# Mutations in an antibody Fv designed against the RimM PRC barrel domain

The target is the PRC barrel domain of ribosome maturation factor RimM from Rhodococcus jostii.

Target sequence (residues cited without a prefix): PDEFYDHELEGLSVRLADGTEVGTVIEVLHSAAGELLSIRRAGDQSGELLVPFVAAIVTSVSVADGVALIDPPEGL

Starting Fv (heavy chain H: and light chain L:, each numbered sequentially): VH: EVQLVQSGAEVKKPGSSVKVSCKASGGNFKSFAISWVRQAPGQGLEWMGGIMVAYGLPNYAQKFQGRVTITADESTSTAYMELSSLRSEDTAVYYCARGYEYEWSLFLSWGQGTLVTVSS VL: NFMLTQPHSVSESPGKTVTISCTRSSGSTGPLDAYWYQQRPGSAPTTVIYRNNERPSGVPDRFSGSIDSSSNSASLTISGLKTEDEADYYCQSADVGHLEAVFGGGTKLTVL

In silico complex, binder last:
Amino acid sequence: PDEFYDHELEGLSVRLADGTEVGTVIEVLHSAAGELLSIRRAGDQSGELLVPFVAAIVTSVSVADGVALIDPPEGL
Amino acid sequence: EVQLVQSGAEVKKPGSSVKVSCKASGGNFKSFAISWVRQAPGQGLEWMGGIMVAYGLPNYAQKFQGRVTITADESTSTAYMELSSLRSEDTAVYYCARGYEYEWSLFLSWGQGTLVTVSS
Amino acid sequence: NFMLTQPHSVSESPGKTVTISCTRSSGSTGPLDAYWYQQRPGSAPTTVIYRNNERPSGVPDRFSGSIDSSSNSASLTISGLKTEDEADYYCQSADVGHLEAVFGGGTKLTVL
Repeated sequence: PDEFYDHELEGLSVRLADGTEVGTVIEVLHSAAGELLSIRRAGDQSGELLVPFVAAIVTSVSVADGVALIDPPEGL
Repeated sequence: EVQLVQSGAEVKKPGSSVKVSCKASGGNFKSFAISWVRQAPGQGLEWMGGIMVAYGLPNYAQKFQGRVTITADESTSTAYMELSSLRSEDTAVYYCARGYEYEWSLFLSWGQGTLVTVSS
Repeated sequence: NFMLTQPHSVSESPGKTVTISCTRSSGSTGPLDAYWYQQRPGSAPTTVIYRNNERPSGVPDRFSGSIDSSSNSASLTISGLKTEDEADYYCQSADVGHLEAVFGGGTKLTVL
């Protein structure tokens, strides 16, 4: 819902609503229909996640707190 | 358990188009990423493109840009791949594969494959 | 754009262990995340490893995966080989910057 510059999103801590750390945004990828957040998983876990930057999935963003909350549909 | 069932084999002439369907059952179709992977006779697997269903945006391999169209119909839980301007080298088995919209390169479930033969 | 290189074939006897390599071409950025698929003749692929070392339900624990960041490579290891393991094996990884999935050329495993 809100507009953000890429650098404001890069480095944000990505968490579930319950506070569980998911990872860190390392890149914003741009496509014809919108943006994807590329997230490095927390810990020494493998795999990058691509999360669509849409309100249904990214439920809040606080640049001041350095946090983005997500509500993924399943399988995270 | 997610199952993917594809439409039947097709025989096509050069220059025509083919549209293959992939119907999903089980799981939440909107949460899926559906990819299309083809395999020419005696050859390896080749990713053609995919679609994040909830996002509605397909991505295509550069090799197929301009010839492939991938869509999804949430009301029928069906993804489609259409390949145009067919040539004999497009003869292949075409597979659909399912991952999740946030990890789209993950292929956990595979369809049974659809043989498309392009000959005159 | 990167390529994934696999050996064309490997062979080993029943009961032994085999390792299939998958090397990402130079110039690639980011961590390597590897996925592995088994394809028996005449059949669709099935997933045996995802996210480097995770197994889907139903895949026996004798299948394992690993990453060697220093050599920019992934490996699929199958211990306790059975004749039913004879198949083609493909590695795959995402090219995140180009939003593409990239497959290796495939490895034919023969169990002698």

All structures and effects described here are computed predictions, and real binding may differ.

Trial 1. H:Y55D lowers predicted affinity relative to the starting design, which remains the template, the best design so far. An aromatic ring in CDR-H2 gives way to a short, charged side chain. Neither version is placed reliably on the target, so no particular contact can be blamed.

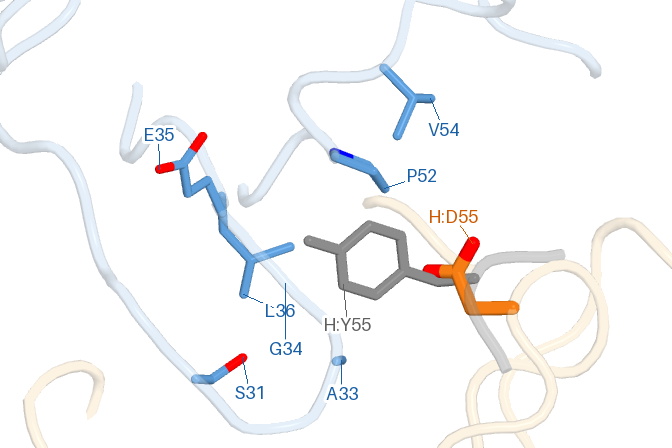
H:Y55D near Ala33, Leu36 and Pro52, with the old side chain gray, the new one orange and target residues blue. Only one of the repeated predictions is pictured each time, with dashes for its possible hydrogen bonds; the text counts only contacts that most of the models share.

Trial 2. With H:Y55K and H:Y102R, the Fv is predicted to bind worse. Tyrosines in CDR-H2 and CDR-H3 become flexible cations. Losing aromatic surface may be the cost, but the binding geometry is too uncertain to tell.

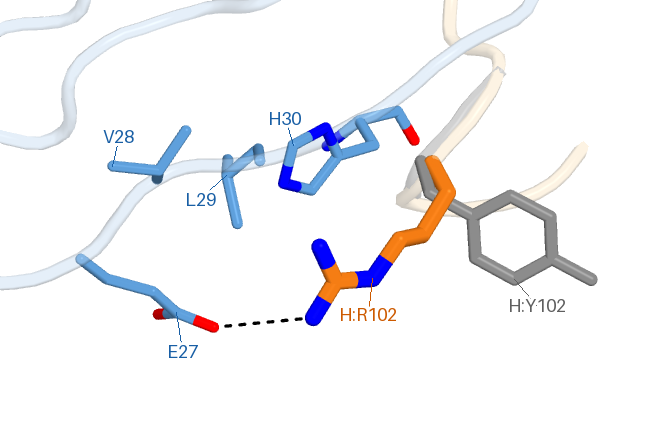
H:Y102R near target Glu27, Leu29 and His30, with the old binder laid onto the new pose.

Trial 3. H:E101V and L:V96H leave predicted affinity about the same. CDR-H3 trades an acid for a small hydrophobic group, while CDR-L3 gains a polar ring. Without a dependable pose, two neutral changes cannot be told from two that cancel. Neither is kept.

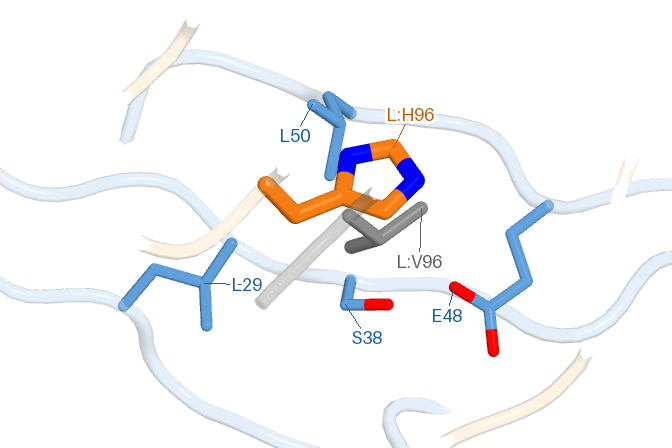
L:V96H with target Leu29, Ser38, Glu48 and Leu50.

Trial 4. The predicted effect of H:S31F with L:P31R is negative. Both enlarge a side chain in the first CDR of their chain, and the second also frees the backbone from proline's constraint. The complex is too poorly defined to show which matters.

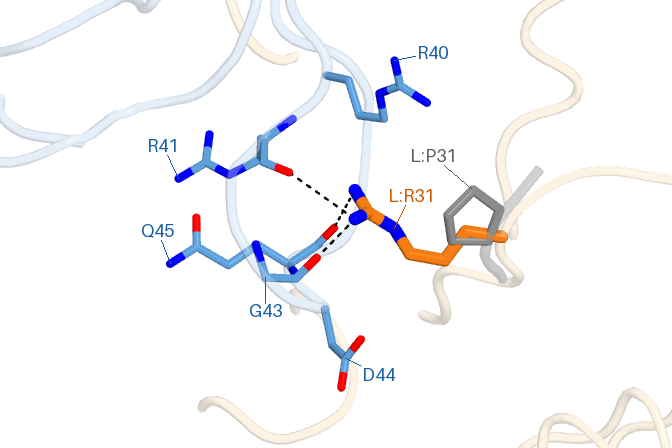
L:P31R near target Arg40, Arg41 and Asp44, with the old binder superposed on the new pose.

Trial 5. L:D33Q weakens the modelled interaction. A short acid in CDR-L1 becomes a longer, neutral amide. This suggests that the charge or compactness of L:Asp33 is useful, although no target partner can be assigned.

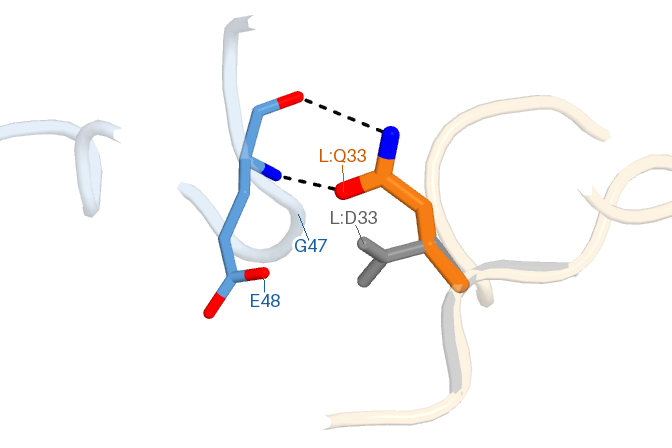
L:D33Q beside target Gly47 and Glu48, with the old binder overlaid on the new pose.

Trial 6. Predicted affinity decreases with H:Y100H and H:E103L. CDR-H3 receives a smaller ring at one position and loses a negative charge at the other. The Fv's placement remains doubtful, so contacts offer no explanation.

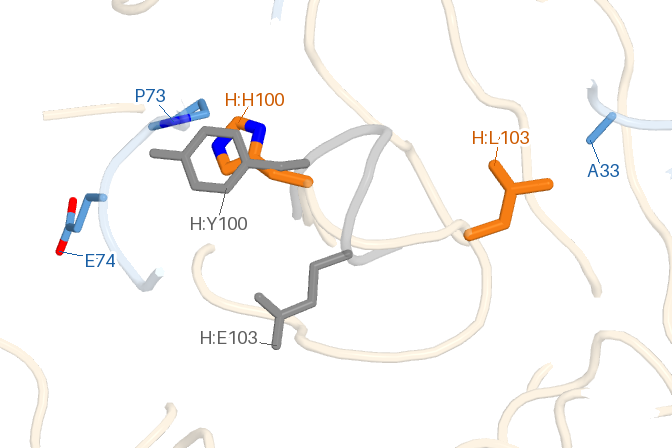
H:Y100H and H:E103L with target Ala33, Pro73 and Glu74, the old binder laid onto the new pose.

Trial 7. H:M52F with H:E101L has an essentially neutral predicted effect. The pair adds an aromatic ring to CDR-H2 and an aliphatic side chain to CDR-H3, but the extra hydrophobic surface does not settle the Fv into a definite position. The template stands.

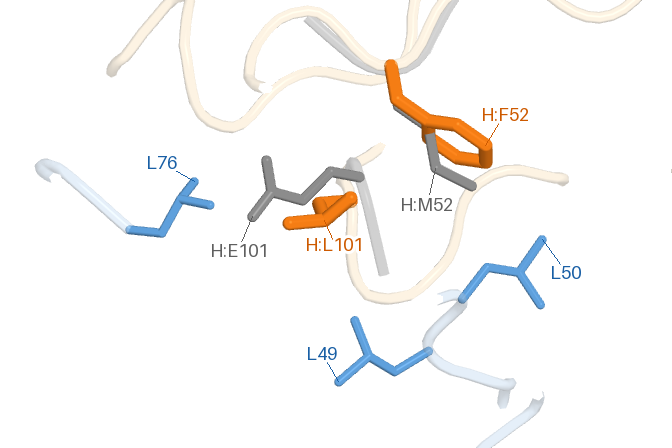
H:E101L and H:M52F near target Leu49, Leu50 and Leu76, with the old binder superposed on the new pose.

Trial 8. The H:S31Y variant is predicted to bind worse. As in trial 4, an aromatic residue replaces this CDR-H1 serine, now without a second mutation. A small side chain seems preferable, though the uncertain structure cannot show why.

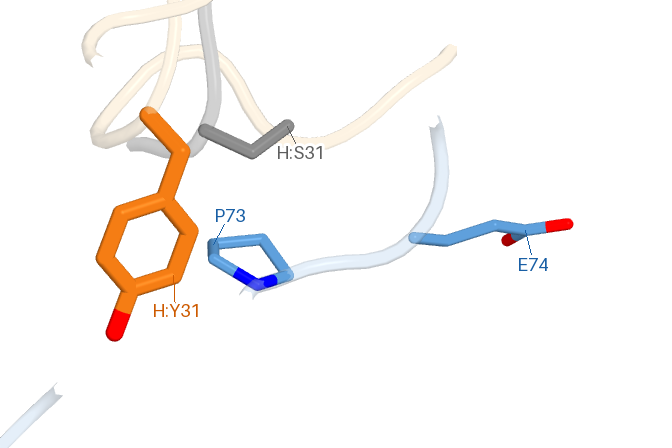
H:S31Y beside target Pro73 and Glu74.

Trial 9. Combining H:M52F with L:H98K makes the modelled interaction weaker. Since H:Phe52 also belongs to the neutral pair of trial 7, the CDR-L3 lysine may be responsible. Neither mutation is tested alone, however, and there are no trustworthy contacts to consult.

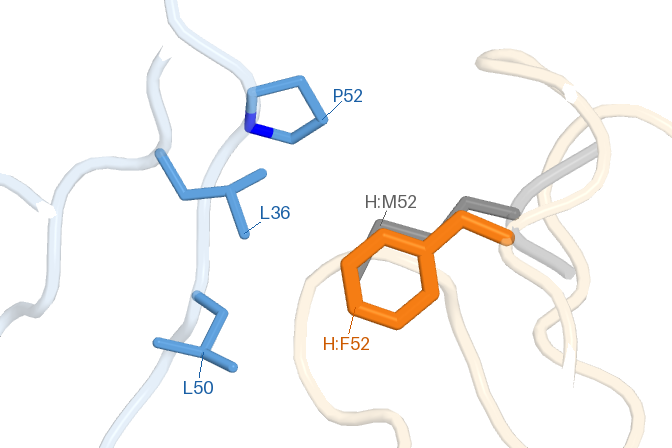
H:M52F with target Leu36, Leu50 and Pro52.

Trial 10. With L:G30R and L:P31E, predicted affinity increases. The Fv now has a well-defined pose, in which CDR-L1 meets a charged patch on the target's strands. L:Arg30 forms salt bridges with Glu27 and Glu48 and lies against the latter, while L:Glu31 pairs with Arg40. Glycine and proline offer no such charges, so matching this mixed patch plausibly fixes the orientation. The credit belongs to the pair, and both enter the template.

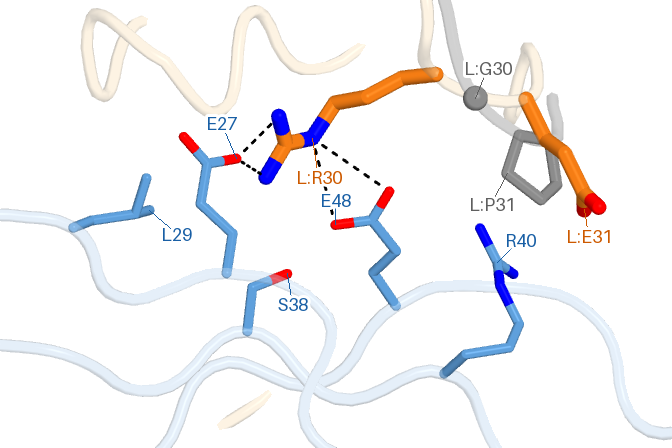
L:G30R and L:P31E with target Glu27, Arg40 and Glu48.

Trial 11. L:R51Q leaves the modelled interaction about as strong as before. In CDR-L2, L:Arg51 sits close to the like charge of target Arg41. Glutamine removes that pairing and makes a backbone hydrogen bond with Ser46. Elsewhere, H:Ser31 gains a hydrogen bond to Glu74, and H:Met52 meets Leu36 and Leu50. These apparent gains bring no net benefit, perhaps because repulsion between flexible arginines costs little. The template keeps arginine.

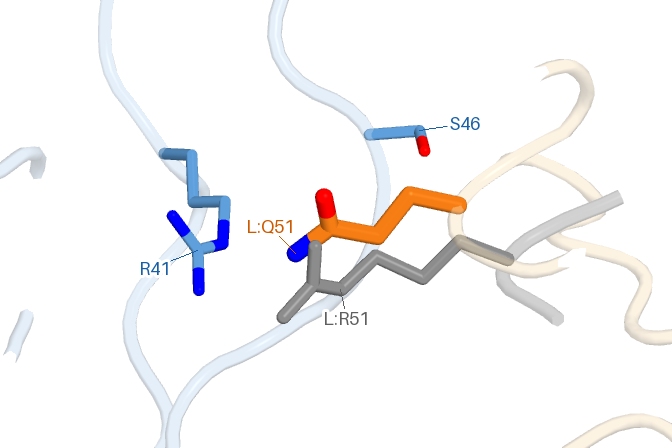
L:R51Q with target Arg41 and Ser46.

Trial 12. H:Y55F and L:G97S together give a large increase in predicted affinity. H:Tyr55 rests on a nonpolar patch formed by Pro52, Ile57 and Pro73. Phenylalanine stays against Pro52 and Ile57, and may suit them because it has no hydroxyl to desolvate. In CDR-L3, L:Gly97 only grazes Leu29, whereas serine hydrogen-bonds to Glu27. H:Asn28 also gains a hydrogen bond to Glu74, H:Glu103 meets Leu49, and L:Arg30 reaches Ile26. Either mutation could contribute, and both are carried forward.

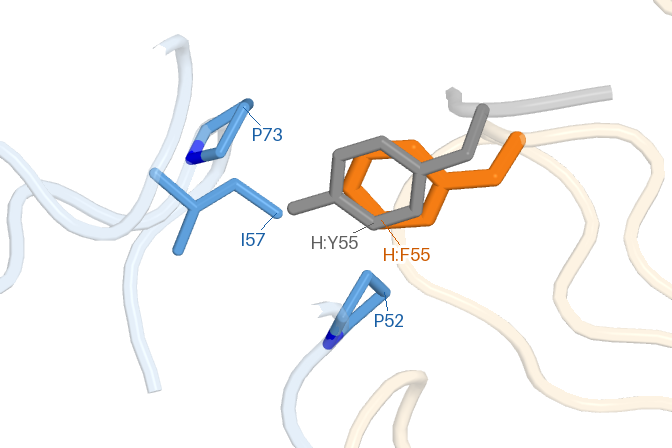
H:Y55F with target Pro52, Ile57 and Pro73.

Trial 13. The predicted effect of L:E31G with L:N52L is negative. Glycine gives up the packing and salt bridge that L:Glu31 makes with Arg40, and L:Asp33 loses its own bridge to that arginine. In CDR-L2, leucine exchanges the hydrogen bond between L:Asn52 and Ser46 for a backbone one and leans on Asp44, an awkward partner for a hydrocarbon. Lost charge pairing at Arg40 is a likely cause, though the mutations are not separated.

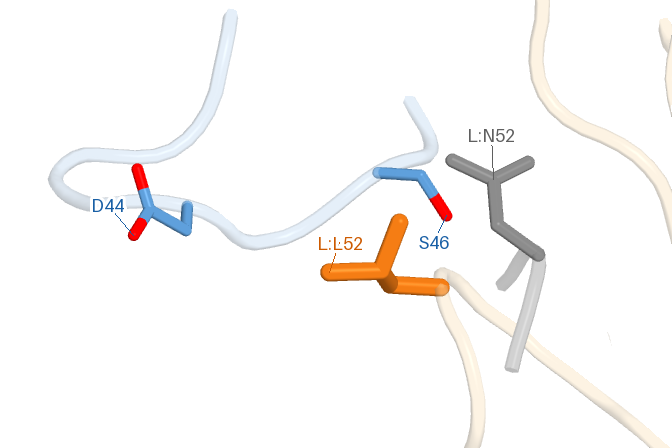
L:N52L beside target Asp44 and Ser46.

Trial 14. With H:F55Y and L:L99I, the Fv is predicted to bind far worse. The restored tyrosine covers Pro52 and Ile57 and adds Pro73, but returns a hydroxyl to nonpolar surroundings. In CDR-L3, L:Leu99 spans Leu29 and Leu50, whereas isoleucine, branched closer to the backbone, retains only Leu29. L:Asp33 also loses its bonds to Arg40 and the Gly47 backbone, and L:Arg30 comes near the like charge of Arg40. The damage may therefore arise in both chains.

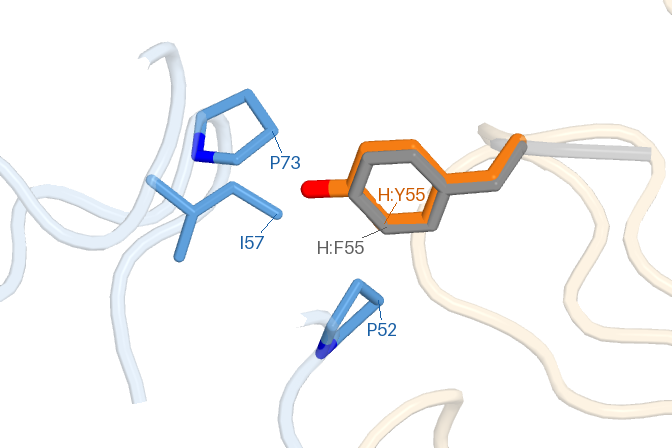
H:F55Y against target Pro52, Ile57 and Pro73.

Trial 15. H:W104I with L:E31P makes the modelled interaction much weaker. Isoleucine still contacts Leu50, as H:Trp104 in CDR-H3 does, but offers less surface than an indole ring. Proline merely brushes Arg40, and the salt bridges to that residue from L:Glu31 and L:Asp33 disappear. The loss at Arg40 echoes trial 13, and removing the tryptophan may add to it.

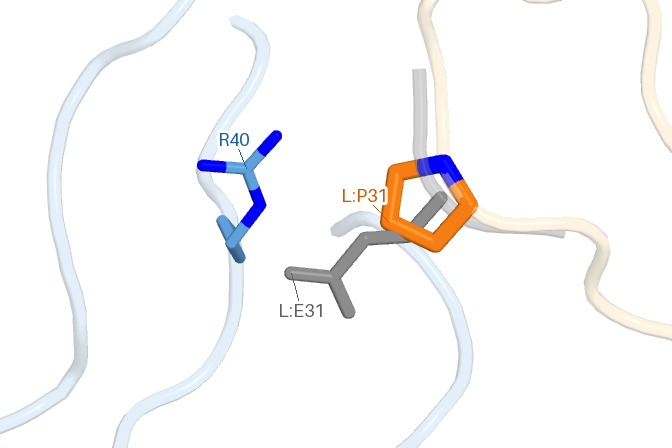
L:E31P beside target Arg40.

Trial 16. H:K30S and H:Y102F decrease predicted affinity. In CDR-H1, H:Lys30 lies along Glu74, while the shorter serine finds no lasting contact. H:Tyr102 nestles among Leu49, Val51, Pro72 and Leu76 and forms a main-chain hydrogen bond with the Leu50 backbone. Phenylalanine preserves all of this and adds Pro52. The contacts thus point toward the lost lysine, although a role for the tyrosine hydroxyl cannot be excluded.

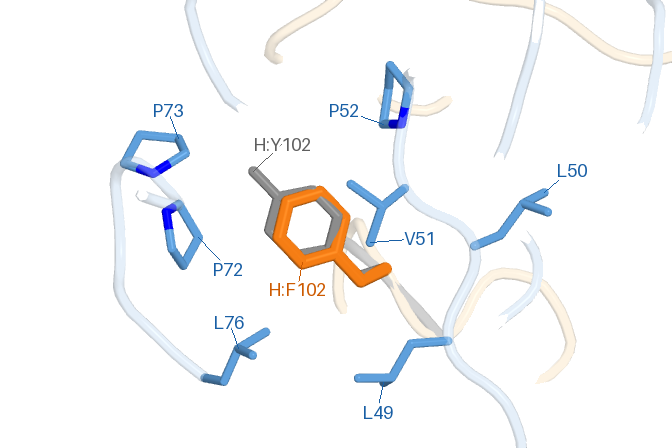
H:Y102F among target Leu49, Leu50, Val51, Pro52, Pro72 and Leu76.

Trial 17. H:E101L strengthens the modelled interaction. H:Glu101 has no stable target partner, whereas leucine settles against Glu74, and H:Lys30 gains a salt bridge to the same residue. Removing an acid from the vicinity of Glu74 probably makes that pairing easier. The gain comes even though H:Glu103 loses its bridge to Arg41 and its packing against Leu49. Leucine joins the template. It brings no gain alongside H:M52F in trial 7, so its value may depend on an established interface.

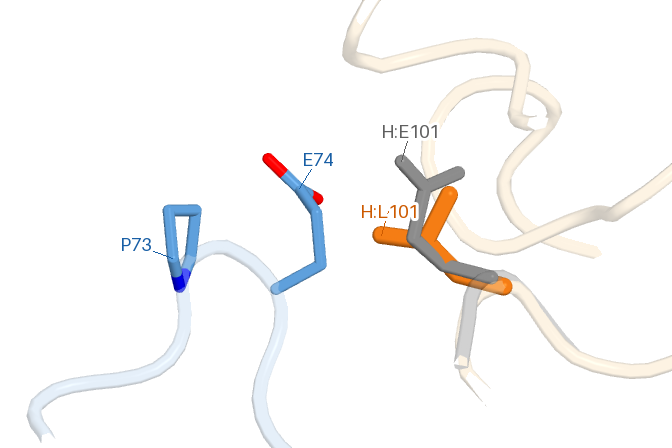
H:E101L with target Pro73 and Glu74.

Trial 18. The variant carrying H:F55Y and L:E31P is predicted to bind worse. Proline stays against Arg40 and makes a backbone hydrogen bond with it, but cannot replace the salt bridge. H:Phe55 touches Pro52, Ile57 and Pro73 in this template, and tyrosine loses Pro73. That reverses the pattern of trial 14, so the Pro73 contact is a poor explanation for any preference between the rings. Hydrogen bonds from H:Asn28 to Glu74 and from H:Tyr102 to the Pro73 backbone also vanish. Either mutation could account for the decline.

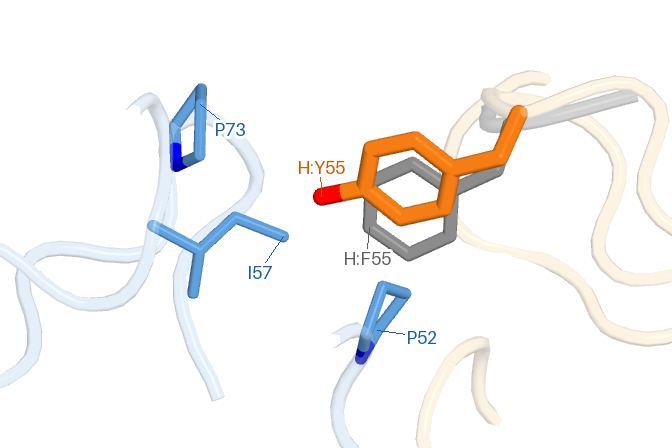
H:F55Y near target Pro52, Ile57 and Pro73.

Trial 19. For H:L57V with H:E103N, the predicted effect is negative. H:Leu57 in CDR-H2 skims Ala33, Leu36 and Pro52, and valine sits more firmly on Ala33. H:Glu103 lightly contacts Arg41, Gly47, Glu48 and Leu49, and asparagine keeps only a faint touch on Glu48. These local changes explain little. More telling may be that L:Glu31 and L:Asp33 both lose their salt bridges to Arg40, suggesting a shift in how the light chain sits.

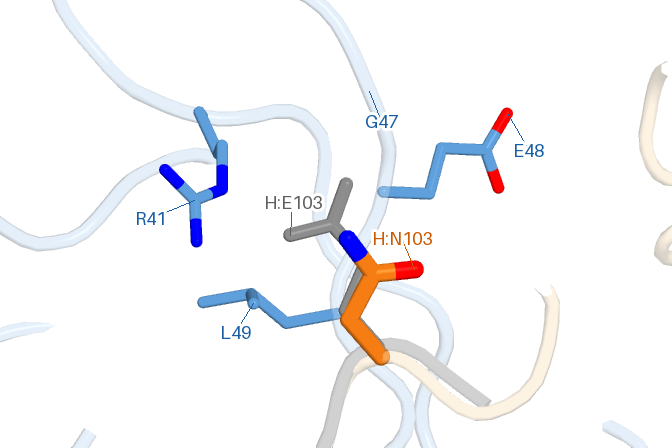
H:E103N with target Arg41, Gly47, Glu48 and Leu49.

The best design is the template from trial 17, which carries H:Y55F, H:E101L, L:G30R, L:P31E and L:G97S. Its interface is modelled with confidence, and it is predicted to bind far better than the starting Fv.

Final Fv: VH: EVQLVQSGAEVKKPGSSVKVSCKASGGNFKSFAISWVRQAPGQGLEWMGGIMVAFGLPNYAQKFQGRVTITADESTSTAYMELSSLRSEDTAVYYCARGYLYEWSLFLSWGQGTLVTVSS VL: NFMLTQPHSVSESPGKTVTISCTRSSGSTRELDAYWYQQRPGSAPTTVIYRNNERPSGVPDRFSGSIDSSSNSASLTISGLKTEDEADYYCQSADVSHLEAVFGGGTKLTVL

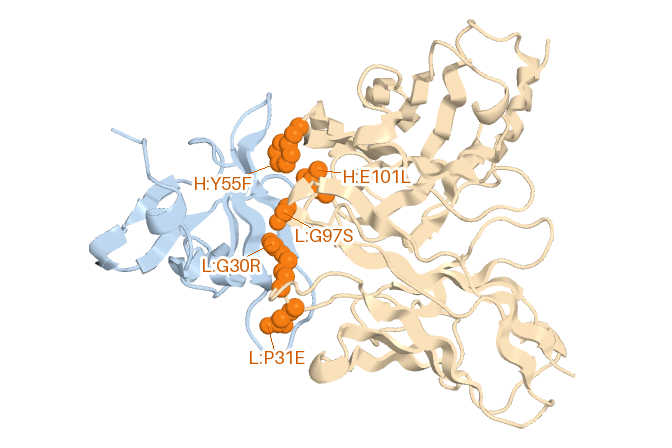
The whole final complex, with the target pale blue, the binder pale orange and side chains that differ from the start as orange spheres.

On the target's charged patch, the predictions favor complementary light-chain residues: L:Arg30 for Glu27 and Glu48, the small hydrogen-bond donor L:Ser97 for Glu27, and the acids L:Glu31 and L:Asp33 for Arg40. Every variant that loses a salt bridge to Arg40 has lower predicted affinity, although each carries two mutations.

On the nonpolar surface, they favor aromatic and aliphatic side chains. H:Phe55 covers Pro52, Ile57 and Pro73, and H:Tyr102 lies among Leu49, Val51, Pro72 and Leu76 while bonding to the Leu50 backbone. H:Met52, H:Trp104 and L:Leu99 gather around Leu50. At Glu74, the preferred arrangement is uncharged H:Leu101 together with the cation H:Lys30 and the hydrogen-bonding H:Asn28.

Single mutations in the starting design argue against aspartate at H:55, tyrosine at H:31 and glutamine at L:33. Paired mutations argue, less directly, against restoring the hydroxyl at H:55, shrinking H:Lys30 or H:Trp104, and changing the branching of L:Leu99. Relieving the like-charge contact at L:Arg51 brings no predicted gain. Overall, the predictions favor a binder that keeps Arg40 paired with acids while covering the hydrophobic surface around Leu50 and Pro52.